The target was a SAP domain-containing protein from a Euryarchaeota archaeon, possibly a single domain of it.

Target sequence: MSLASLLETHVKKDDLLKVNKGLGIQARGTKAELTKALLAVTDSSPTRTLTLFNKEVLQQICRKIGSSPTGTKEQLIKRIYSKELRPRK

Starting nanobody, numbered sequentially along the chain: QVQLVESGGGLVQPGGSLRLSCAASGSTFSNYPHGWYRQAPGKQRELVAHINSEGYTIYADSVKGRFTISRDNAKNTVYLQMNSLKPEDTAVYYCNERRFKDGYDDDGLGGIYDSWGQGTQVTVSS

All structures and outcomes described here are model predictions, and none was tested by experiment.

The first variant carried R98V in the binder's CDR3, where the arginine had hydrogen-bonded to the backbone of target L23. It scored far below the starting design. No reliable pose emerged, plausibly because valine is too short to reach that backbone and has no side-chain donor.

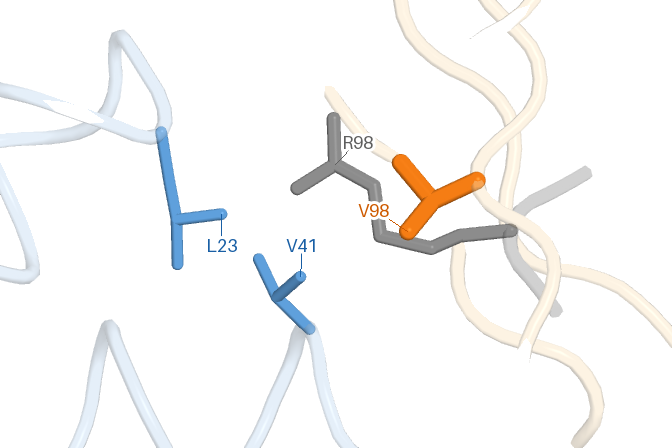
R98V near target L23 and V41, with the old side chain in gray, the new one in orange and target residues in blue. In every panel, a dashed line is a polar contact in that particular model; a bond that most other predictions lack is treated as absent in the text.

In CDR2, N52L replaced an asparagine that hydrogen-bonded to the backbone of target L39 and lay against L39 and A40. The change was computed to be strongly unfavorable. The binder could not be placed with confidence, suggesting that leucine's similar size could not substitute for the amide's hydrogen bond.

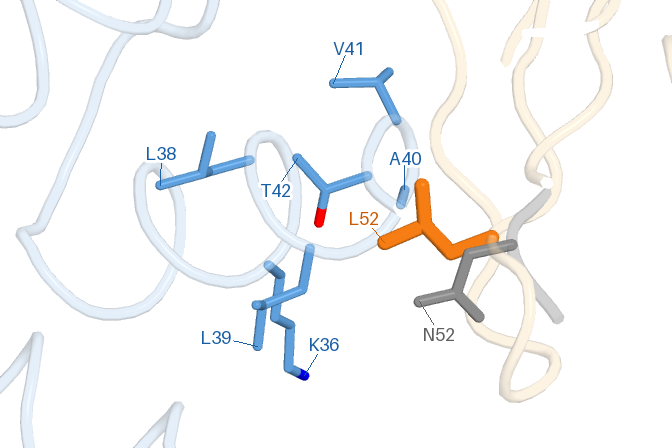
N52L overlaid on the earlier pose, beside target L39 and A40.

P33K altered a CDR1 proline nestled against target V41, T42 and D43. This was predicted to diminish binding sharply. The pose became uncertain; a long, charged lysine probably fitted poorly where a compact ring had sat, despite the acidic D43 nearby.

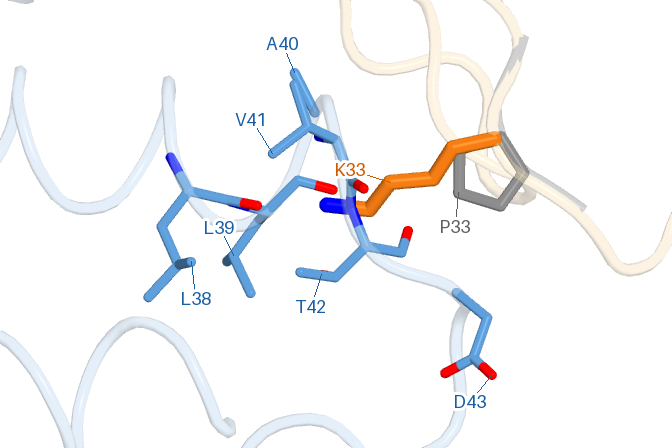
P33K overlaid on the earlier pose, beside target V41, T42 and D43.

D105A trimmed a CDR3 aspartate that only grazed target T51 and K73. The variant scored level with the starting design and was not kept. The alanine's backbone hydrogen-bonded to target K73, and binder F100 reached target L23, but neither contact brought a net gain.

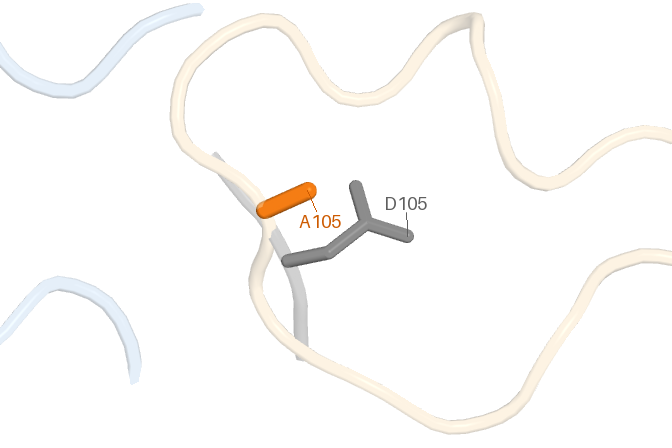
D105A, with no target residue near enough to draw.

I58V shortened a CDR2 side chain resting on target A37 and A40. The change was computed to be favorable, and this variant became the running best. Valine kept the same partners, while binder F100 lost contact with target R48. The smaller side chain may have sat more easily against the helix, although the contacts did not explain the gain.

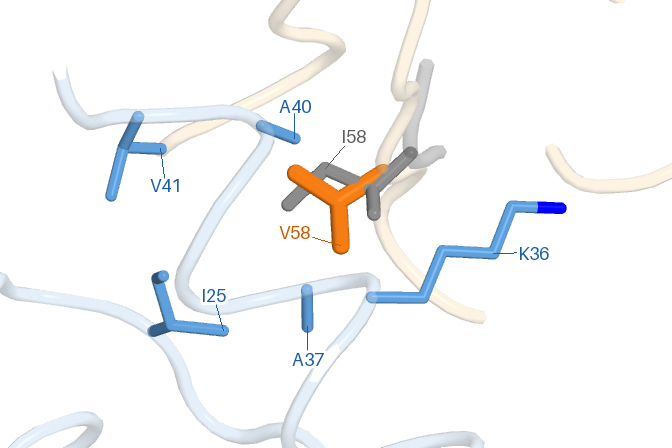
I58V beside target I25, A37 and A40.

N52L was then paired with Y56E. Besides its earlier contacts, binder N52 now shared a main-chain hydrogen bond with target A40, while binder Y56 covered target K36, L39 and A40. The pair scored far below the running best. No dependable pose was found, but N52L had done this alone, so the glutamate's share was unknown.

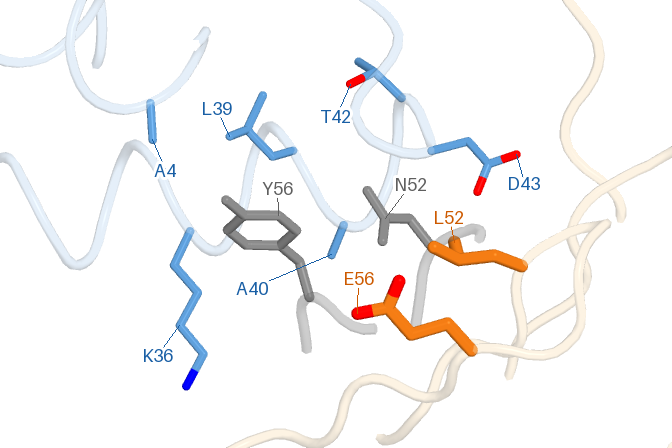
N52L and Y56E near target K36, L39 and A40.

I51L and S53D changed CDR2 residues that lightly touched target A40 and S44, respectively. Together they were predicted to diminish binding greatly. The leucine stayed marginal, the aspartate hydrogen-bonded to the side chain and backbone of target S44, and binder D102 lost its salt bridge to target R48. Placing a carboxylate near target D43 may have cost more than the new bonds returned, though neither change was tested alone.

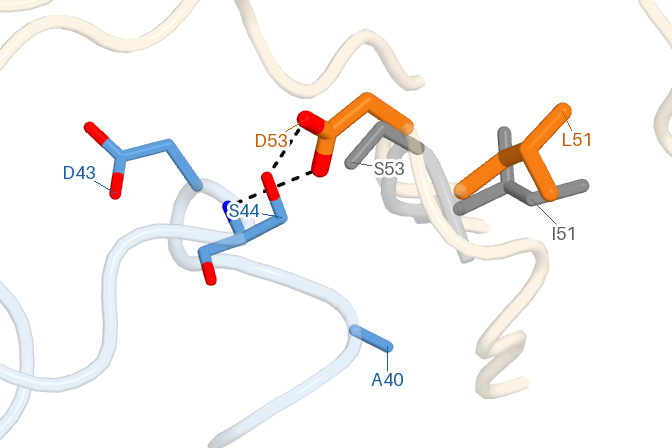
S53D and I51L near target A40, D43 and S44.

Another variant combined H50D with F100I. Binder H50 had hydrogen-bonded to the backbone of target A40 and leaned on V41, while binder F100 lay against target T42, D43 and L52. The combination was computed to be highly unfavorable. It gave no trustworthy pose. Aspartate cannot normally donate a hydrogen bond to a backbone carbonyl, and isoleucine has less reach than phenylalanine, so either could have been responsible.

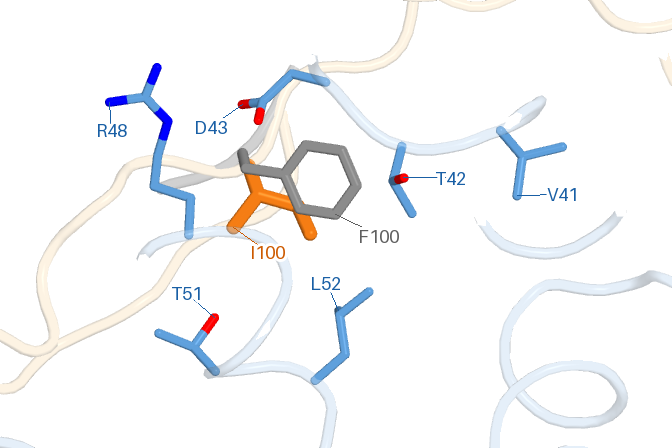
F100I overlaid on the earlier pose, near target T42, D43 and L52.

In CDR3, D102P removed the salt bridge to target R48, and L109F enlarged a residue touching target G22 and L23. This variant scored above the running best and replaced it. The proline only brushed R48, but the phenylalanine extended to target V19 and L52 as well. Binder Y104 traded target T51 for K78, and binder G108 formed a main-chain hydrogen bond with target T51. Fuller coverage of the nonpolar patch and a stiffer loop were both plausible causes; the salt bridge was evidently dispensable here.

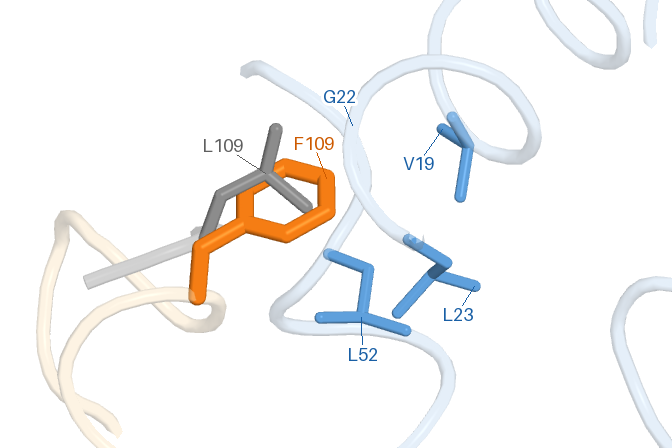
L109F among target V19, G22, L23 and L52.

Y56E was next joined by G108S, changing the tyrosine over target K36, L39 and A40 and the glycine bonded to the target T51 backbone. Binding was predicted to diminish markedly. The complex had no well-defined pose. Glutamate might have complemented target K36, but it gave up the ring's broad packing surface, and the serine's role could not be separated.

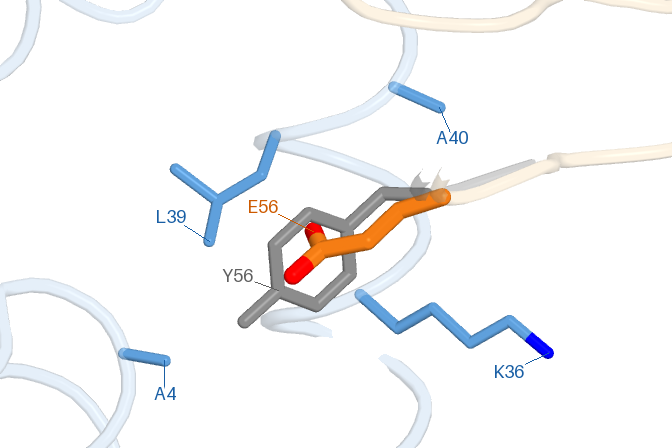
Y56E overlaid on the earlier pose, beside target K36, L39 and A40.

V58I and P102D restored the original residues at positions touching target A37 and A40 and skimming target R48, while G103F replaced a glycine at the edge of target T51. The variant fell far below the running best in score. Isoleucine added contact with target I25, but aspartate did not recover its salt bridge and phenylalanine found no stable partner. Binder Y104 lost target K78, and binder G108 lost its bond to target T51, hinting that CDR3 had shifted.

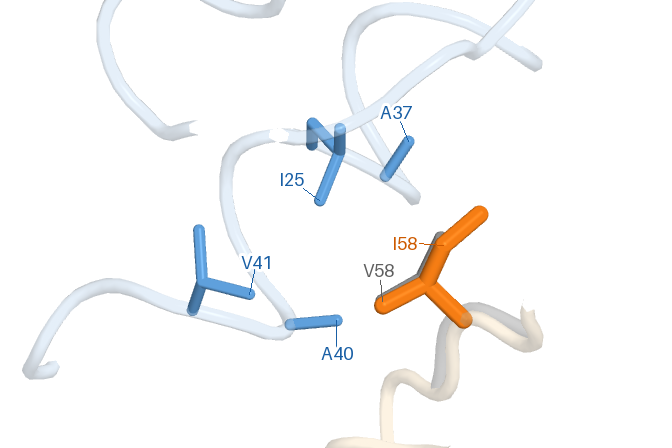
V58I beside target I25, A37 and A40.

P33Y and E54H replaced the proline against target V41, T42 and D43 and a glutamate resting on target S44. They were computed to be very unfavorable. No convincing pose remained. Crowding at binder position 33 would agree with the lysine result, although the histidine may also have contributed.

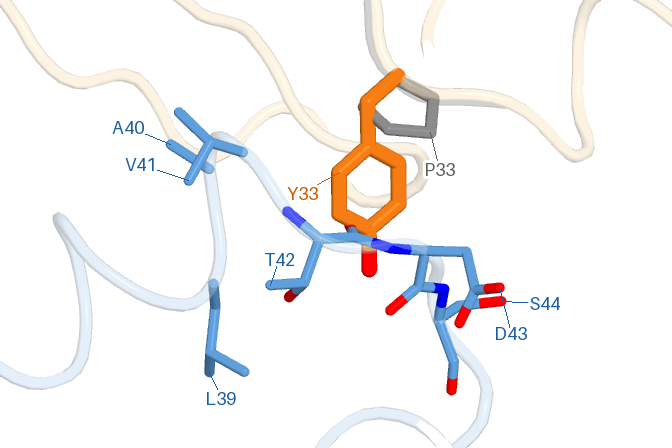
P33Y overlaid on the earlier pose, near target V41, T42 and D43.

N31I, G103V and G108P were introduced together. Binder N31 had no lasting target contact, G103 grazed target T51, and G108 hydrogen-bonded to that residue's backbone. The set was predicted to boost binding and was carried forward. The isoleucine lightly touched target D43 and S44, the valine skimmed target T51 and K73, and the proline gave up the hydrogen bond to pack against target L52.

Elsewhere, binder R98 regained its bond to the target L23 backbone, F100 moved from target D43 to L23, and P102 settled against target R48. Binder Y104 lost target K78, and binder D106 lost a backbone hydrogen bond to target K73. Replacing flexible glycines may have steadied CDR3, but no single change could be credited.

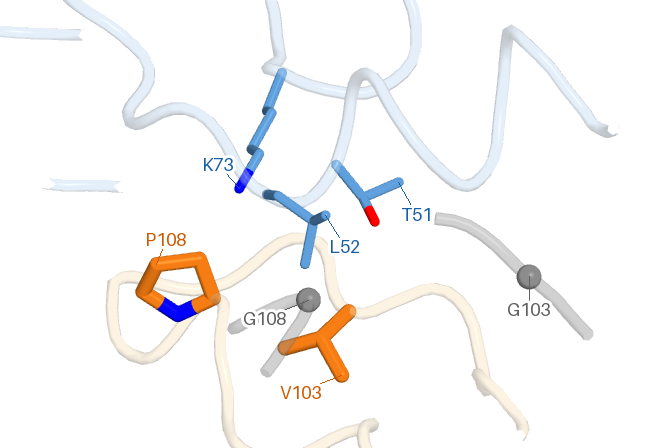
G108P and G103V near target T51, L52 and K73.

I31L and D105S altered residues that just reached target D43 and S44, and target K73, respectively, while Y56D replaced the ring over target K36, L39 and A40. This variant scored far below the running best. Leucine and serine stayed peripheral, and aspartate held no steady contact. Binder I112 gained target L23, but binder F100 lost it and binder P102 slipped off target R48. Losing the tyrosine's packing seemed the likeliest cause, consistent with the Y56E variants.

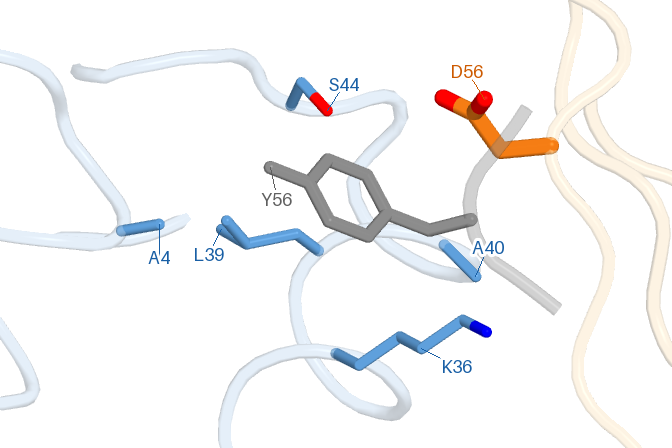
Y56D near target K36, L39 and A40.

P33L, S53N and P102A changed the proline on target V41, T42 and D43, the serine near target S44, and the proline on target R48. The computed effect was severely unfavorable. The binder's placement was again uncertain, as with every larger residue tried at position 33, though the accompanying changes could also have mattered.

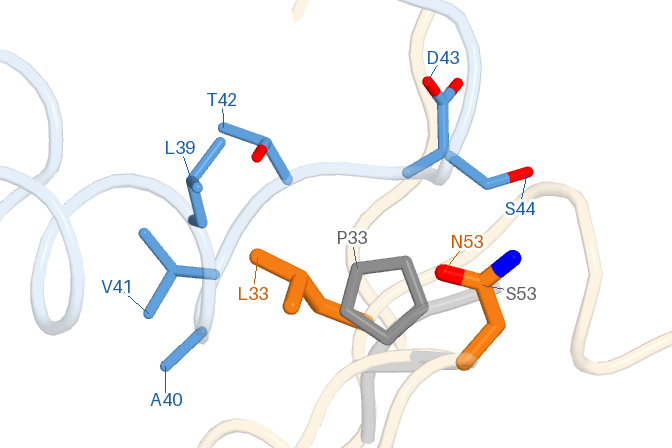
P33L and S53N overlaid on the earlier pose, near target V41, T42, D43 and S44.

F100L replaced the ring lying against target L23, V41, T42 and L52. Predicted binding was essentially unchanged, and the running best stood. Leucine kept target T42 and L52 and exchanged the others for R48, suggesting that the site needed nonpolar bulk more than aromaticity.

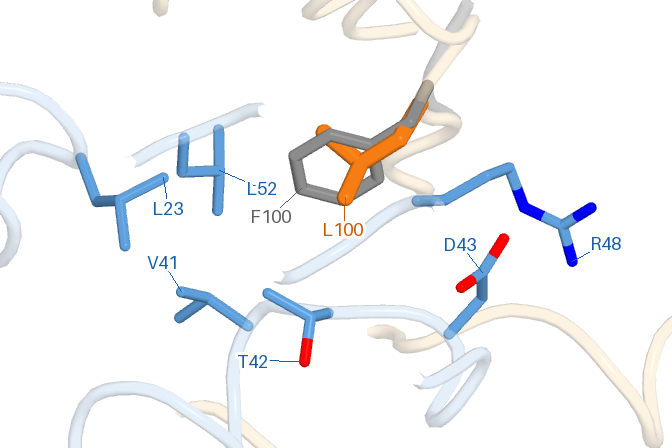
F100L among target L23, V41, T42, R48 and L52.

T28D added a charge at a CDR1 position with no persistent target contact. It was computed to be neutral and was not adopted. The aspartate likewise stayed clear of the target, and binder E54 lost its contact with target S44 at no apparent cost.

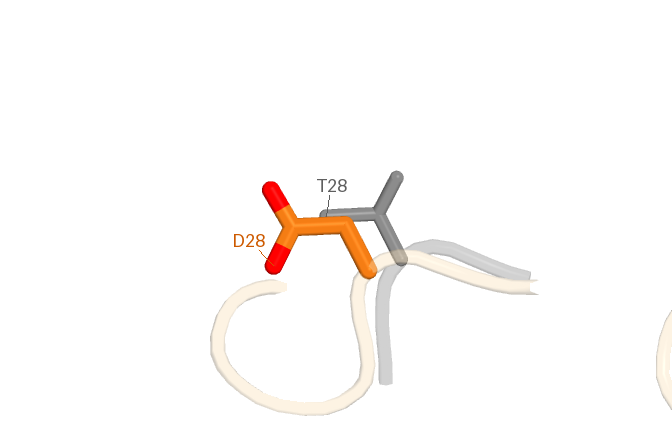
T28D, with no target residue within drawing range.

N52L was applied alone to the running best, where the asparagine still packed against and hydrogen-bonded to target L39 and A40. Once more it scored far lower. No reliable pose was obtained, implying that the remodelled CDR3 could not compensate for this polar anchor.

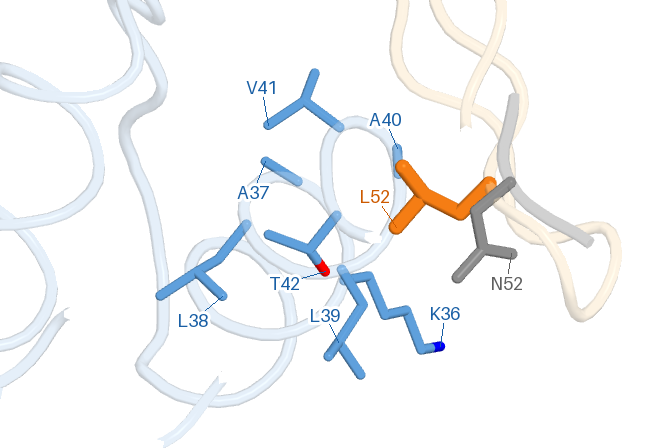
N52L overlaid on the earlier pose, beside target L39, A40 and V41.

The best design overall carried N31I, I58V, D102P, G103V, G108P and L109F. It scored far above the starting nanobody, and its interface was predicted with confidence.

Final sequence: QVQLVESGGGLVQPGGSLRLSCAASGSTFSIYPHGWYRQAPGKQRELVAHINSEGYTVYADSVKGRFTISRDNAKNTVYLQMNSLKPEDTAVYYCNERRFKPVYDDDPFGGIYDSWGQGTQVTVSS

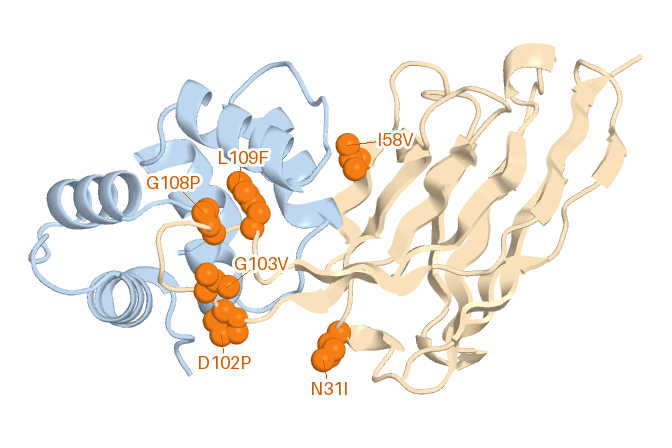
The final complex, with the target in pale blue, the binder in pale orange and the changed side chains as orange spheres.

The predictions favored a binder that hydrogen-bonded to the target's exposed backbone and covered the nonpolar surface around it. Binder N52 and R98 supplied polar side chains to the backbone of target L39 and L23, and H50 did so at target A40, although H50 was never changed alone. Packing was best served by a compact proline at binder position 33, a tyrosine at 56 over target K36, L39 and A40, and valine rather than isoleucine at 58.

In CDR3, the preferred design placed phenylalanine at 109 on target V19, G22, L23 and L52, prolines at 102 and 108, and valine at 103, all gained in combination. Binder Y104, never varied, lay against target T51, K73, E74 and I77. Position 100 accepted phenylalanine or leucine, and the peripheral changes T28D and D105A made little difference. The predictions argued against nonpolar replacements at binder positions 52 and 98, larger residues at 33 and, on evidence from combined changes only, acidic residues at 50, 53 and 56. Neither added hydrogen bonds nor a salt bridge to target R48 guaranteed stronger predicted binding.